# Fitting a nanobody to holo-[acyl-carrier-protein] synthase

The surface this nanobody covers on bacterial holo-[acyl-carrier-protein] synthase is a patch of helices and connecting loops, where hydrophobic side chains lie among polar and charged ones.

The target sequence: MLDIEIKGTGIDIIEVSRVNRLIDKYGDDFISKVFTENEWRYCSSKSNPSIHLSLRIAAKEAVAKALGWQKHSIPWKDIEYNVDDEVPKVILNGRLKALAVERGIHKIIVSGTHSKEYAVCNAIAVSK

The starting nanobody: EVQLVESGGGLVQPGGSLRLSCAASGFSLGLRSGSWVRQAPGKGLEWVSYISAFGKKTNYADSVKGRFTISRDNSKNTLYLQMNSLRAEDTASYYCARGDPFTGTFDVWGQGTLVTVSS

Residues are numbered sequentially along each chain, not by an antibody scheme, and the binder's three recognition loops are CDR1, CDR2 and CDR3. Each variant is built from and compared with the best design so far, called the template. Every structure and outcome here is a prediction, not an experimental result.

## 1. Gly55→Asn and Phe102→Met

Which binds more strongly, this variant or the starting template? The template is predicted to, by far. Its Phe102, in CDR3, nestles against target Ile31, Ser32, Phe35, Thr36, Glu37 and Trp40, while the backbone of its Gly55, in CDR2, hydrogen-bonds to target Asp24. Flexible methionine may replace the ring poorly, but the variant cannot be placed reliably enough to tell.

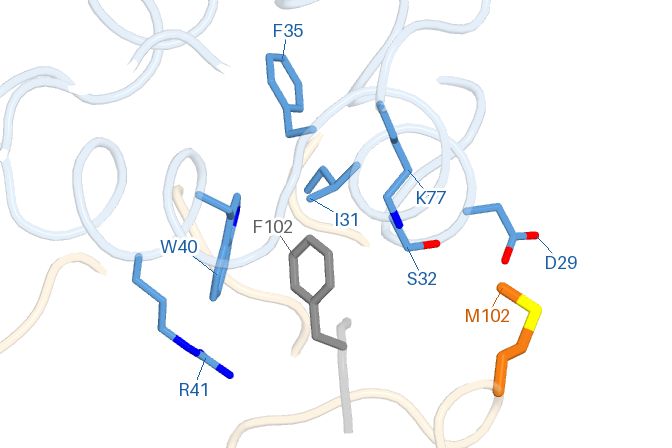
Phe102→Met is overlaid on the template's pose near target Ile31, Phe35 and Trp40, with the old side chain gray, the new one orange and target residues blue. Only one of the repeated predictions is pictured each time, with dashes for its possible hydrogen bonds; the text follows the consensus of the predictions, so the two can differ.

## 2. Ala53→Arg, Pro101→Ile and Phe102→Val

What would you anticipate from these substitutions? The prediction is a steep decline. In the template, Ala53 only grazes target Ile23, whereas Pro101 joins Phe102 against target Ile31 and Trp40. Disturbing that CDR3 pair is a plausible cause, though no dependable binding geometry emerges.

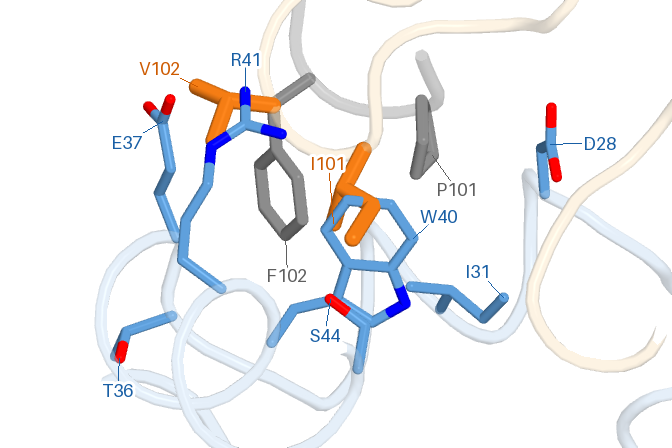
Phe102→Val and Pro101→Ile are overlaid on the template's pose near target Ile31 and Trp40.

## 3. Arg32→Leu, Phe54→Glu and Phe102→Ile

Would these make the binder better? Probably not; it is predicted to be far worse, and its position is uncertain. The binder gives up the Phe102 ring and the CDR1 arginine that rests on target Trp40. Its Glu54 also puts negative charge where a ring lay against target Asp24, which may cause repulsion.

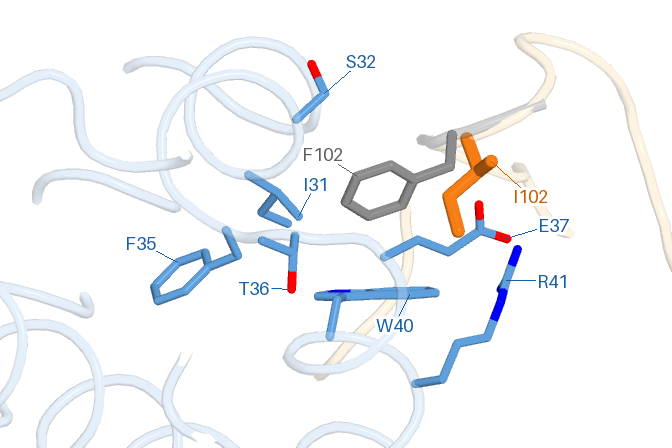
Phe102→Ile is overlaid on the template's pose near target Ile31, Phe35 and Trp40.

## 4. Leu31→Phe, Ser33→Thr and Tyr50→Gly

Does binding go down after these changes? Yes, predicted binding falls. In CDR1, Leu31 touches target Ile23, Pro49 and Leu53, but phenylalanine keeps only Pro49, suggesting a poorer fit. Binder Thr33 preserves the hydrogen bond to target Asp28. Binder Tyr50 has little contact to lose, though it may support the fold.

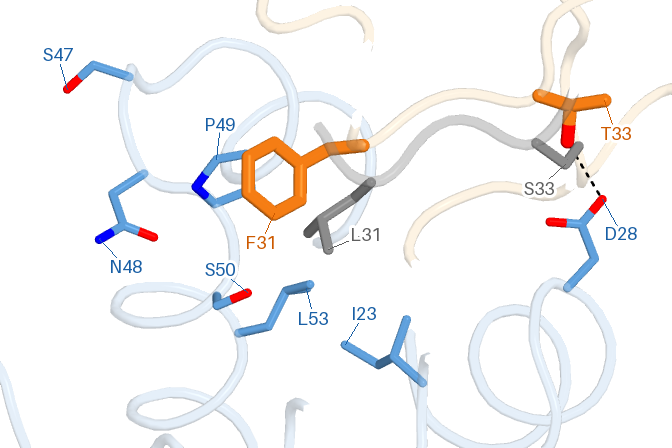
Leu31→Phe and Ser33→Thr appear with target Ile23, Asp28 and Pro49.

## 5. Ser28→Ile and Leu31→Pro

Would you expect this CDR1 pair to destabilise the complex? No, the complex is predicted to be more stable, and this variant becomes the template. Binder Ile28 reaches target Ser47 and Pro49, where serine had no lasting contact, and binder Pro31 leaves target Ile23 for Trp40. CDR2 gains contacts with target Asp24 and Lys25. These gains seem to outweigh binder Ser33's lost hydrogen bond.

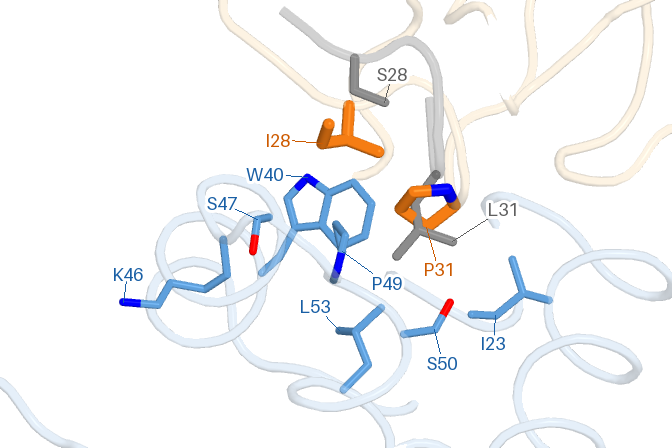
Leu31→Pro and Ser28→Ile appear with target Trp40, Ser47 and Pro49.

## 6. Ile28→Asn, Arg32→Trp and Ser52→Gln

Is this an upgrade? No, it is a large predicted downgrade. The replaced residues supply, respectively, packing against target Pro49, a hydrogen bond to target Ser44 and another to target Asp24. With no trustworthy model of the new complex, contacts cannot show which substitution matters.

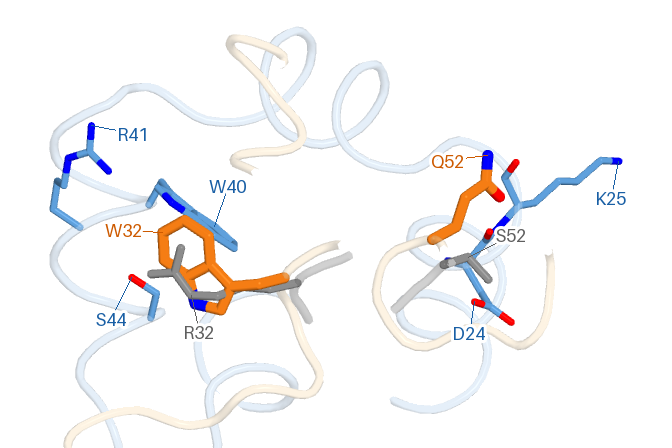
Ser52→Gln and Arg32→Trp are overlaid on the template's pose near target Asp24 and Trp40.

## 7. Phe54→Leu, Gly99→Lys and Asp100→Asn

Which holds the target more tightly, variant or template? The variant is predicted to, and it becomes the template. CDR3 trades Asp100's salt bridge with target Arg41 for one between the new Lys99 and target Asp28. Binder Leu54 stays against target Asn20 and Asp24, exchanging Ile23 for Arg21. A more positive binder may suit this acidic stretch, although no substitution is tested alone.

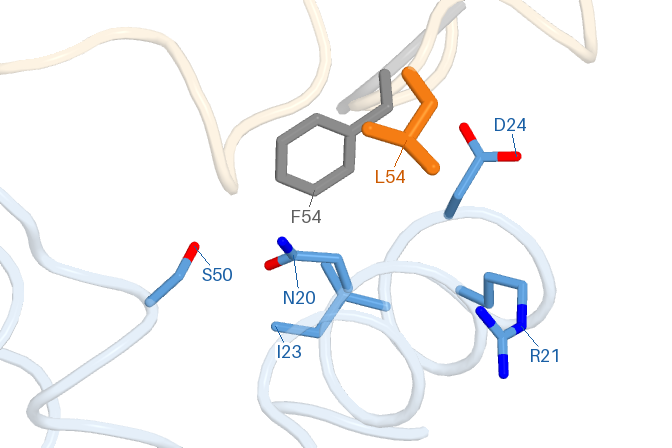
Phe54→Leu appears with target Asn20, Arg21 and Asp24.

## 8. Ala53→Ile, Leu54→Trp and Phe102→Ala

What outcome would you expect here? Computed binding declines sharply, and no convincing placement is found. Alanine's methyl group probably cannot fill the space the ring occupies beside target Phe35 and Trp40, and the bulkier CDR2 residues may add crowding.

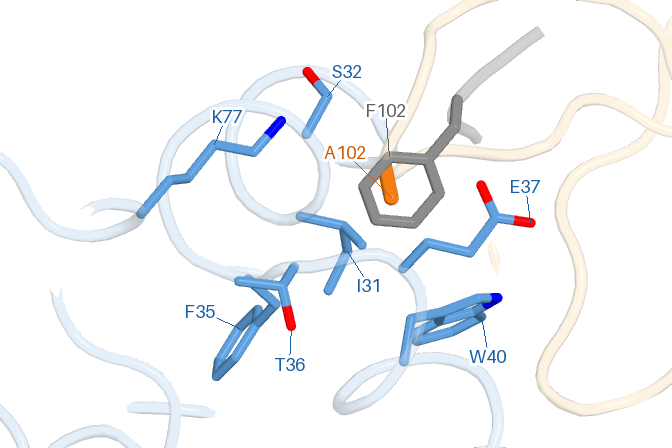
Phe102→Ala appears with target Ile31, Phe35 and Trp40.

## 9. Pro31→Tyr, Arg32→Ala and Gly55→Tyr

Do these improve the binder? Probably not; it looks far worse in the prediction. Binder Tyr31 gains hydrogen bonds to target Asn20 and Ser50, and binder Tyr55 lies against target Asp24. However, binder Ala32 hardly reaches target Trp40, and binder Ser52 and Ala53 lose their hydrogen bonds to target Asp24. The new contacts apparently do not repay the losses.

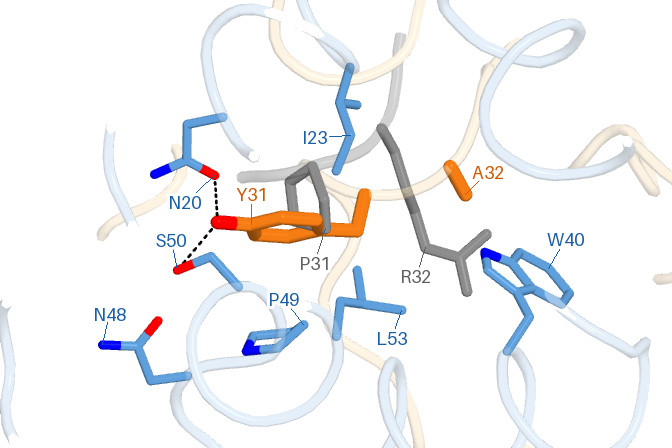
Pro31→Tyr and Arg32→Ala appear with target Asn20, Trp40 and Ser50.

## 10. Ile28→His, Arg32→Ile and Ala53→Trp

Does binding weaken with this set? Yes, it is predicted to. Binder His28 keeps isoleucine's packing partners and adds a backbone hydrogen bond to target Ser44, while binder Trp53 reaches target Asn20 and Ile23. The cost may lie in losing binder Arg32's hydrogen bond, in thinner packing around target Asp24, or in binder Arg98 approaching the likewise positive target Arg41.

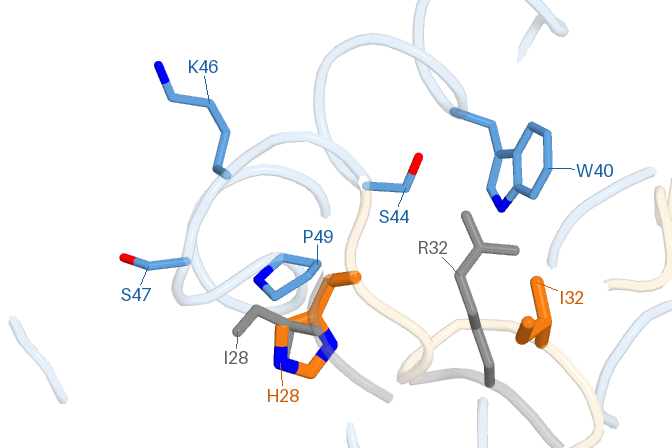
Ile28→His and Arg32→Ile appear with target Trp40, Ser44 and Pro49.

## 11. Pro31→Ala, Ser52→Gln and Ala53→Leu

Should these destabilise the complex? No, the modelled complex is stabilised, making this the new template. Binder Gln52 hydrogen-bonds to the backbone of target Ile23 and Asp24 and lies over Gly27, where the absence of a side chain leaves room. Binder Leu53 trades a backbone hydrogen bond for packing against target Asp28 and Ile31.

In CDR1, Ala31 shifts to target Ser44, and binder Ser33 regains its bond to target Asp28. The longer CDR2 side chains may seat the binder better, and glutamine, also present in variant 6, is evidently acceptable in this company.

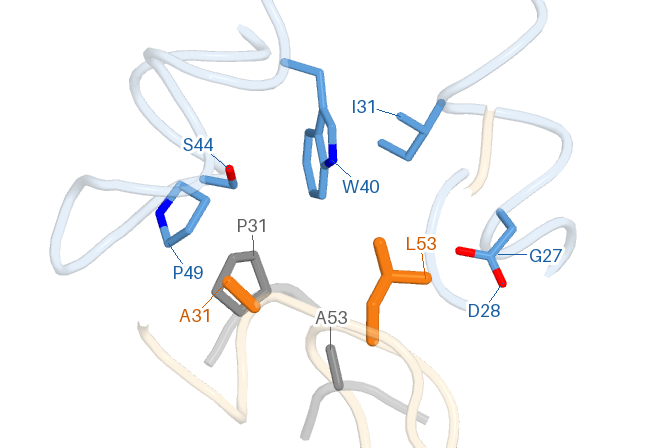
Pro31→Ala and Ala53→Leu appear near target Asp28, Ile31 and Ser44, with the old binder overlaid on the new pose.

## 12. Arg32→Lys, Leu53→Ser and Leu54→Met

Is this variant a step up? No, it is predicted to be a long step down. Binder Ser53 hydrogen-bonds to target Asp28 but no longer covers Ile31, and binder Ser33 and Lys99 lose their links to that aspartate. Binder Lys32 leaves target Trp40 for Ser44. Broader packing by binder Met54 seems insufficient to compensate.

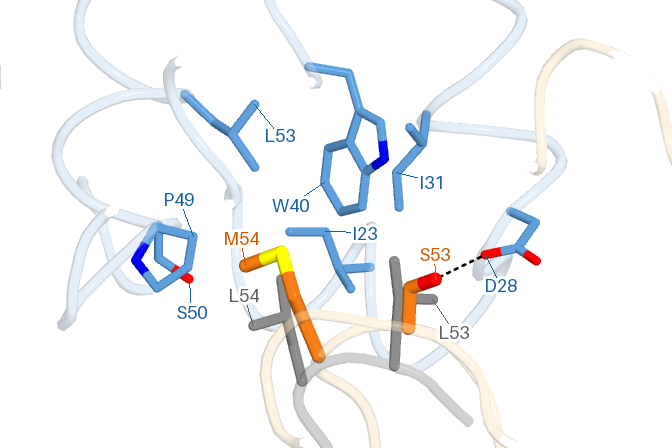
Leu54→Met and Leu53→Ser appear with target Asp28, Ile31 and Trp40.

## 13. Arg32→Trp, Gly34→Met and Thr105→Leu

How does this variant rank against the template? It is predicted to bind more strongly and takes over as the template. Binder Trp32 lies against target Ser44 as well as Trp40, which binder Leu54 now also touches. Fuller cover of that target ring may explain the gain. Binder positions 34 and 105 make no persistent target contact before or after, but could help by shaping their loops.

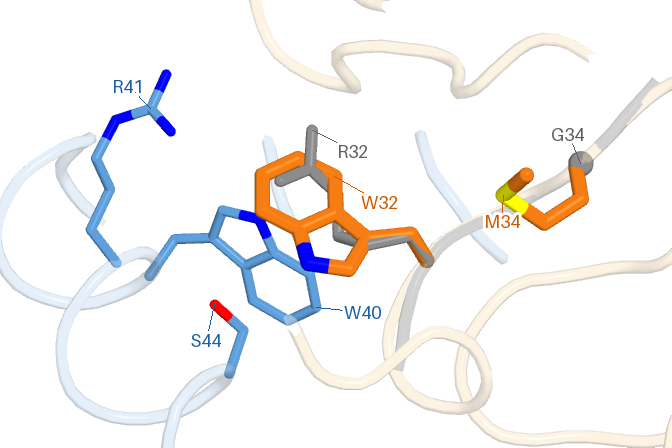
Arg32→Trp and Gly34→Met appear with target Trp40, Arg41 and Ser44.

## 14. Gln52→Ser and Leu105→Glu

What would you anticipate from this pair? A large decline is predicted. Serine, which bonded to target Asp24 in earlier templates, now has no stable contact, and binder Leu54 comes away from target Trp40 and Pro49. This arrangement may depend on glutamine's reach, though binder Glu105 could do harm from outside the interface.

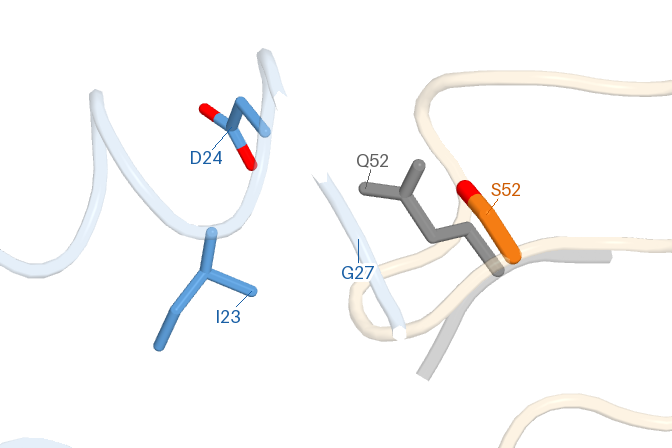
Gln52→Ser appears with target Ile23, Asp24 and Gly27.

## 15. Trp32→Leu and Gln52→Asn

Would these smaller side chains make a better binder? Probably not; the computed result is much worse. Binder Asn52 bonds to target Asp24 but lacks glutamine's grip on the backbone, while binder Leu32 keeps target Trp40 and loses Ser44. Binder Ser33 and Leu53 also let go of target Asp28. Similar chemistry with shorter reach appears inadequate.

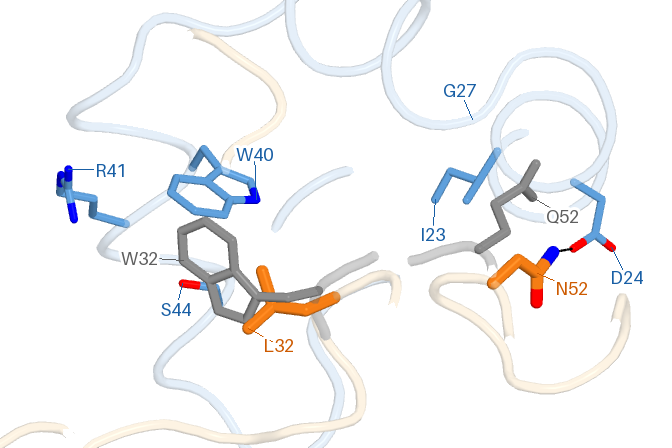
Gln52→Asn and Trp32→Leu appear with target Asp24, Trp40 and Ser44.

## 16. Ile28→Trp, Pro101→Tyr and Phe102→Arg

Does binding drop after these substitutions? Yes, predicted binding drops steeply. Binder Arg102 forms a salt bridge with target Glu37 but abandons the ring's other partners, a likely cost. Binder Tyr101 retains proline's contacts. In CDR1, Trp28 moves onto target Ser44 and binder Trp32 loses its packing, which may also contribute.

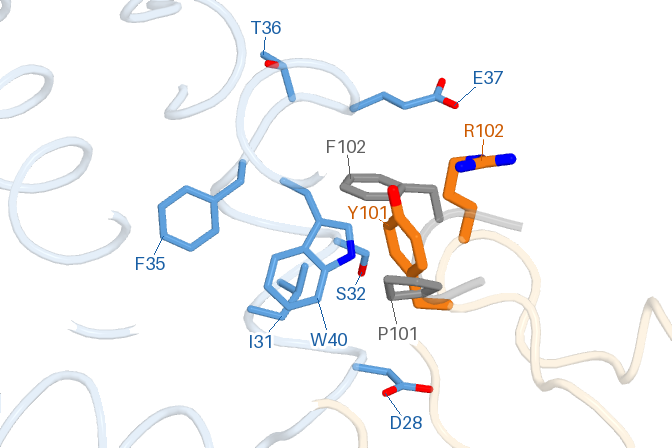
Phe102→Arg and Pro101→Tyr appear with target Ile31, Glu37 and Trp40.

## 17. Leu53→Phe, Leu54→His and Arg98→Phe

Would you expect a less stable complex from these? Yes, it is predicted to be far less stable. The more polar binder His54 gives up leucine's packing against target Ile23, Trp40 and Pro49. Binder Phe53 still packs, but neighbouring Gln52 loses its bond to target Asp24. Removing binder Arg98's charge from beside target Arg41 apparently cannot offset this.

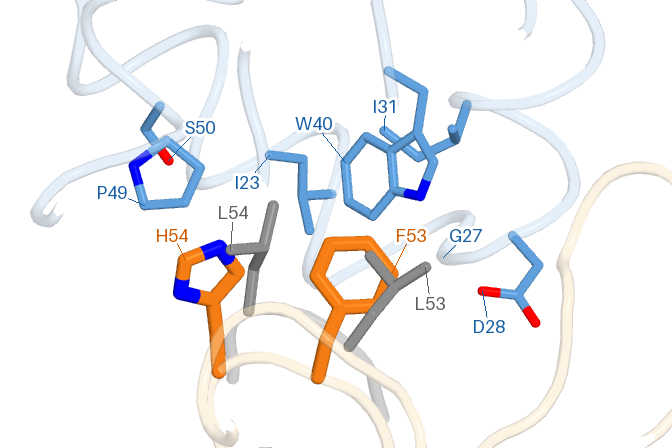
Leu53→Phe and Leu54→His appear with target Ile23, Trp40 and Pro49.

## What this target wants

The best design is variant 13, which also carries the changes retained from variants 5, 7 and 11. It is predicted to bind far better than the starting nanobody, and its interface is modelled with confidence.

Its sequence: EVQLVESGGGLVQPGGSLRLSCAASGFILGAWSMSWVRQAPGKGLEWVSYIQLLGKKTNYADSVKGRFTISRDNSKNTLYLQMNSLRAEDTASYYCARKNPFTGLFDVWGQGTLVTVSS

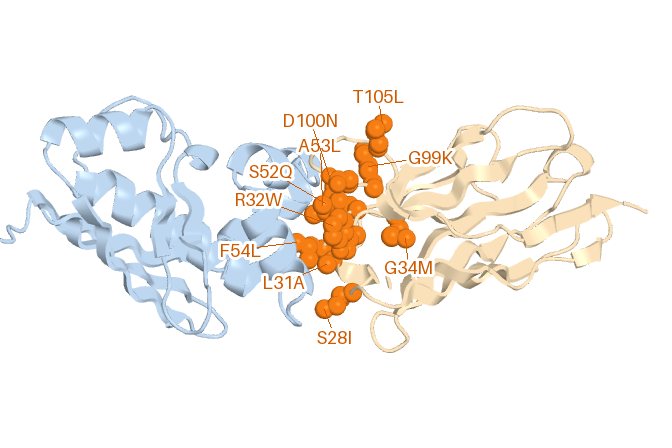
The whole final complex shows the target in pale blue and the binder in pale orange, with side chains that differ from the start as orange spheres.

The predictions favor hydrophobic cover over target Ile23, Ile31 and Trp40. The binder supplies it with Pro101 and Phe102 in CDR3, leucines at 53 and 54 in CDR2, and Trp32 in CDR1. At the edge, binder Ile28 and a small Ala31 meet target Ser44 to Lys46.

They also favor well-placed hydrogen bonds, from binder Gln52 and Lys57 to the target backbone around Asp24, and from binder Ser33 to target Asp28. Binder Lys99 is retained, but its salt bridge is not among the final contacts.

The predictions argue against replacing binder Phe102, since every variant that does so fares far worse. In the final arrangement they also disfavor shortening binder Gln52 or putting polar residues at binder positions 53 and 54. Because substitutions always come in groups, each preference is an inference, but together they favor preserving the hydrophobic core over trading it for a new hydrogen bond or salt bridge.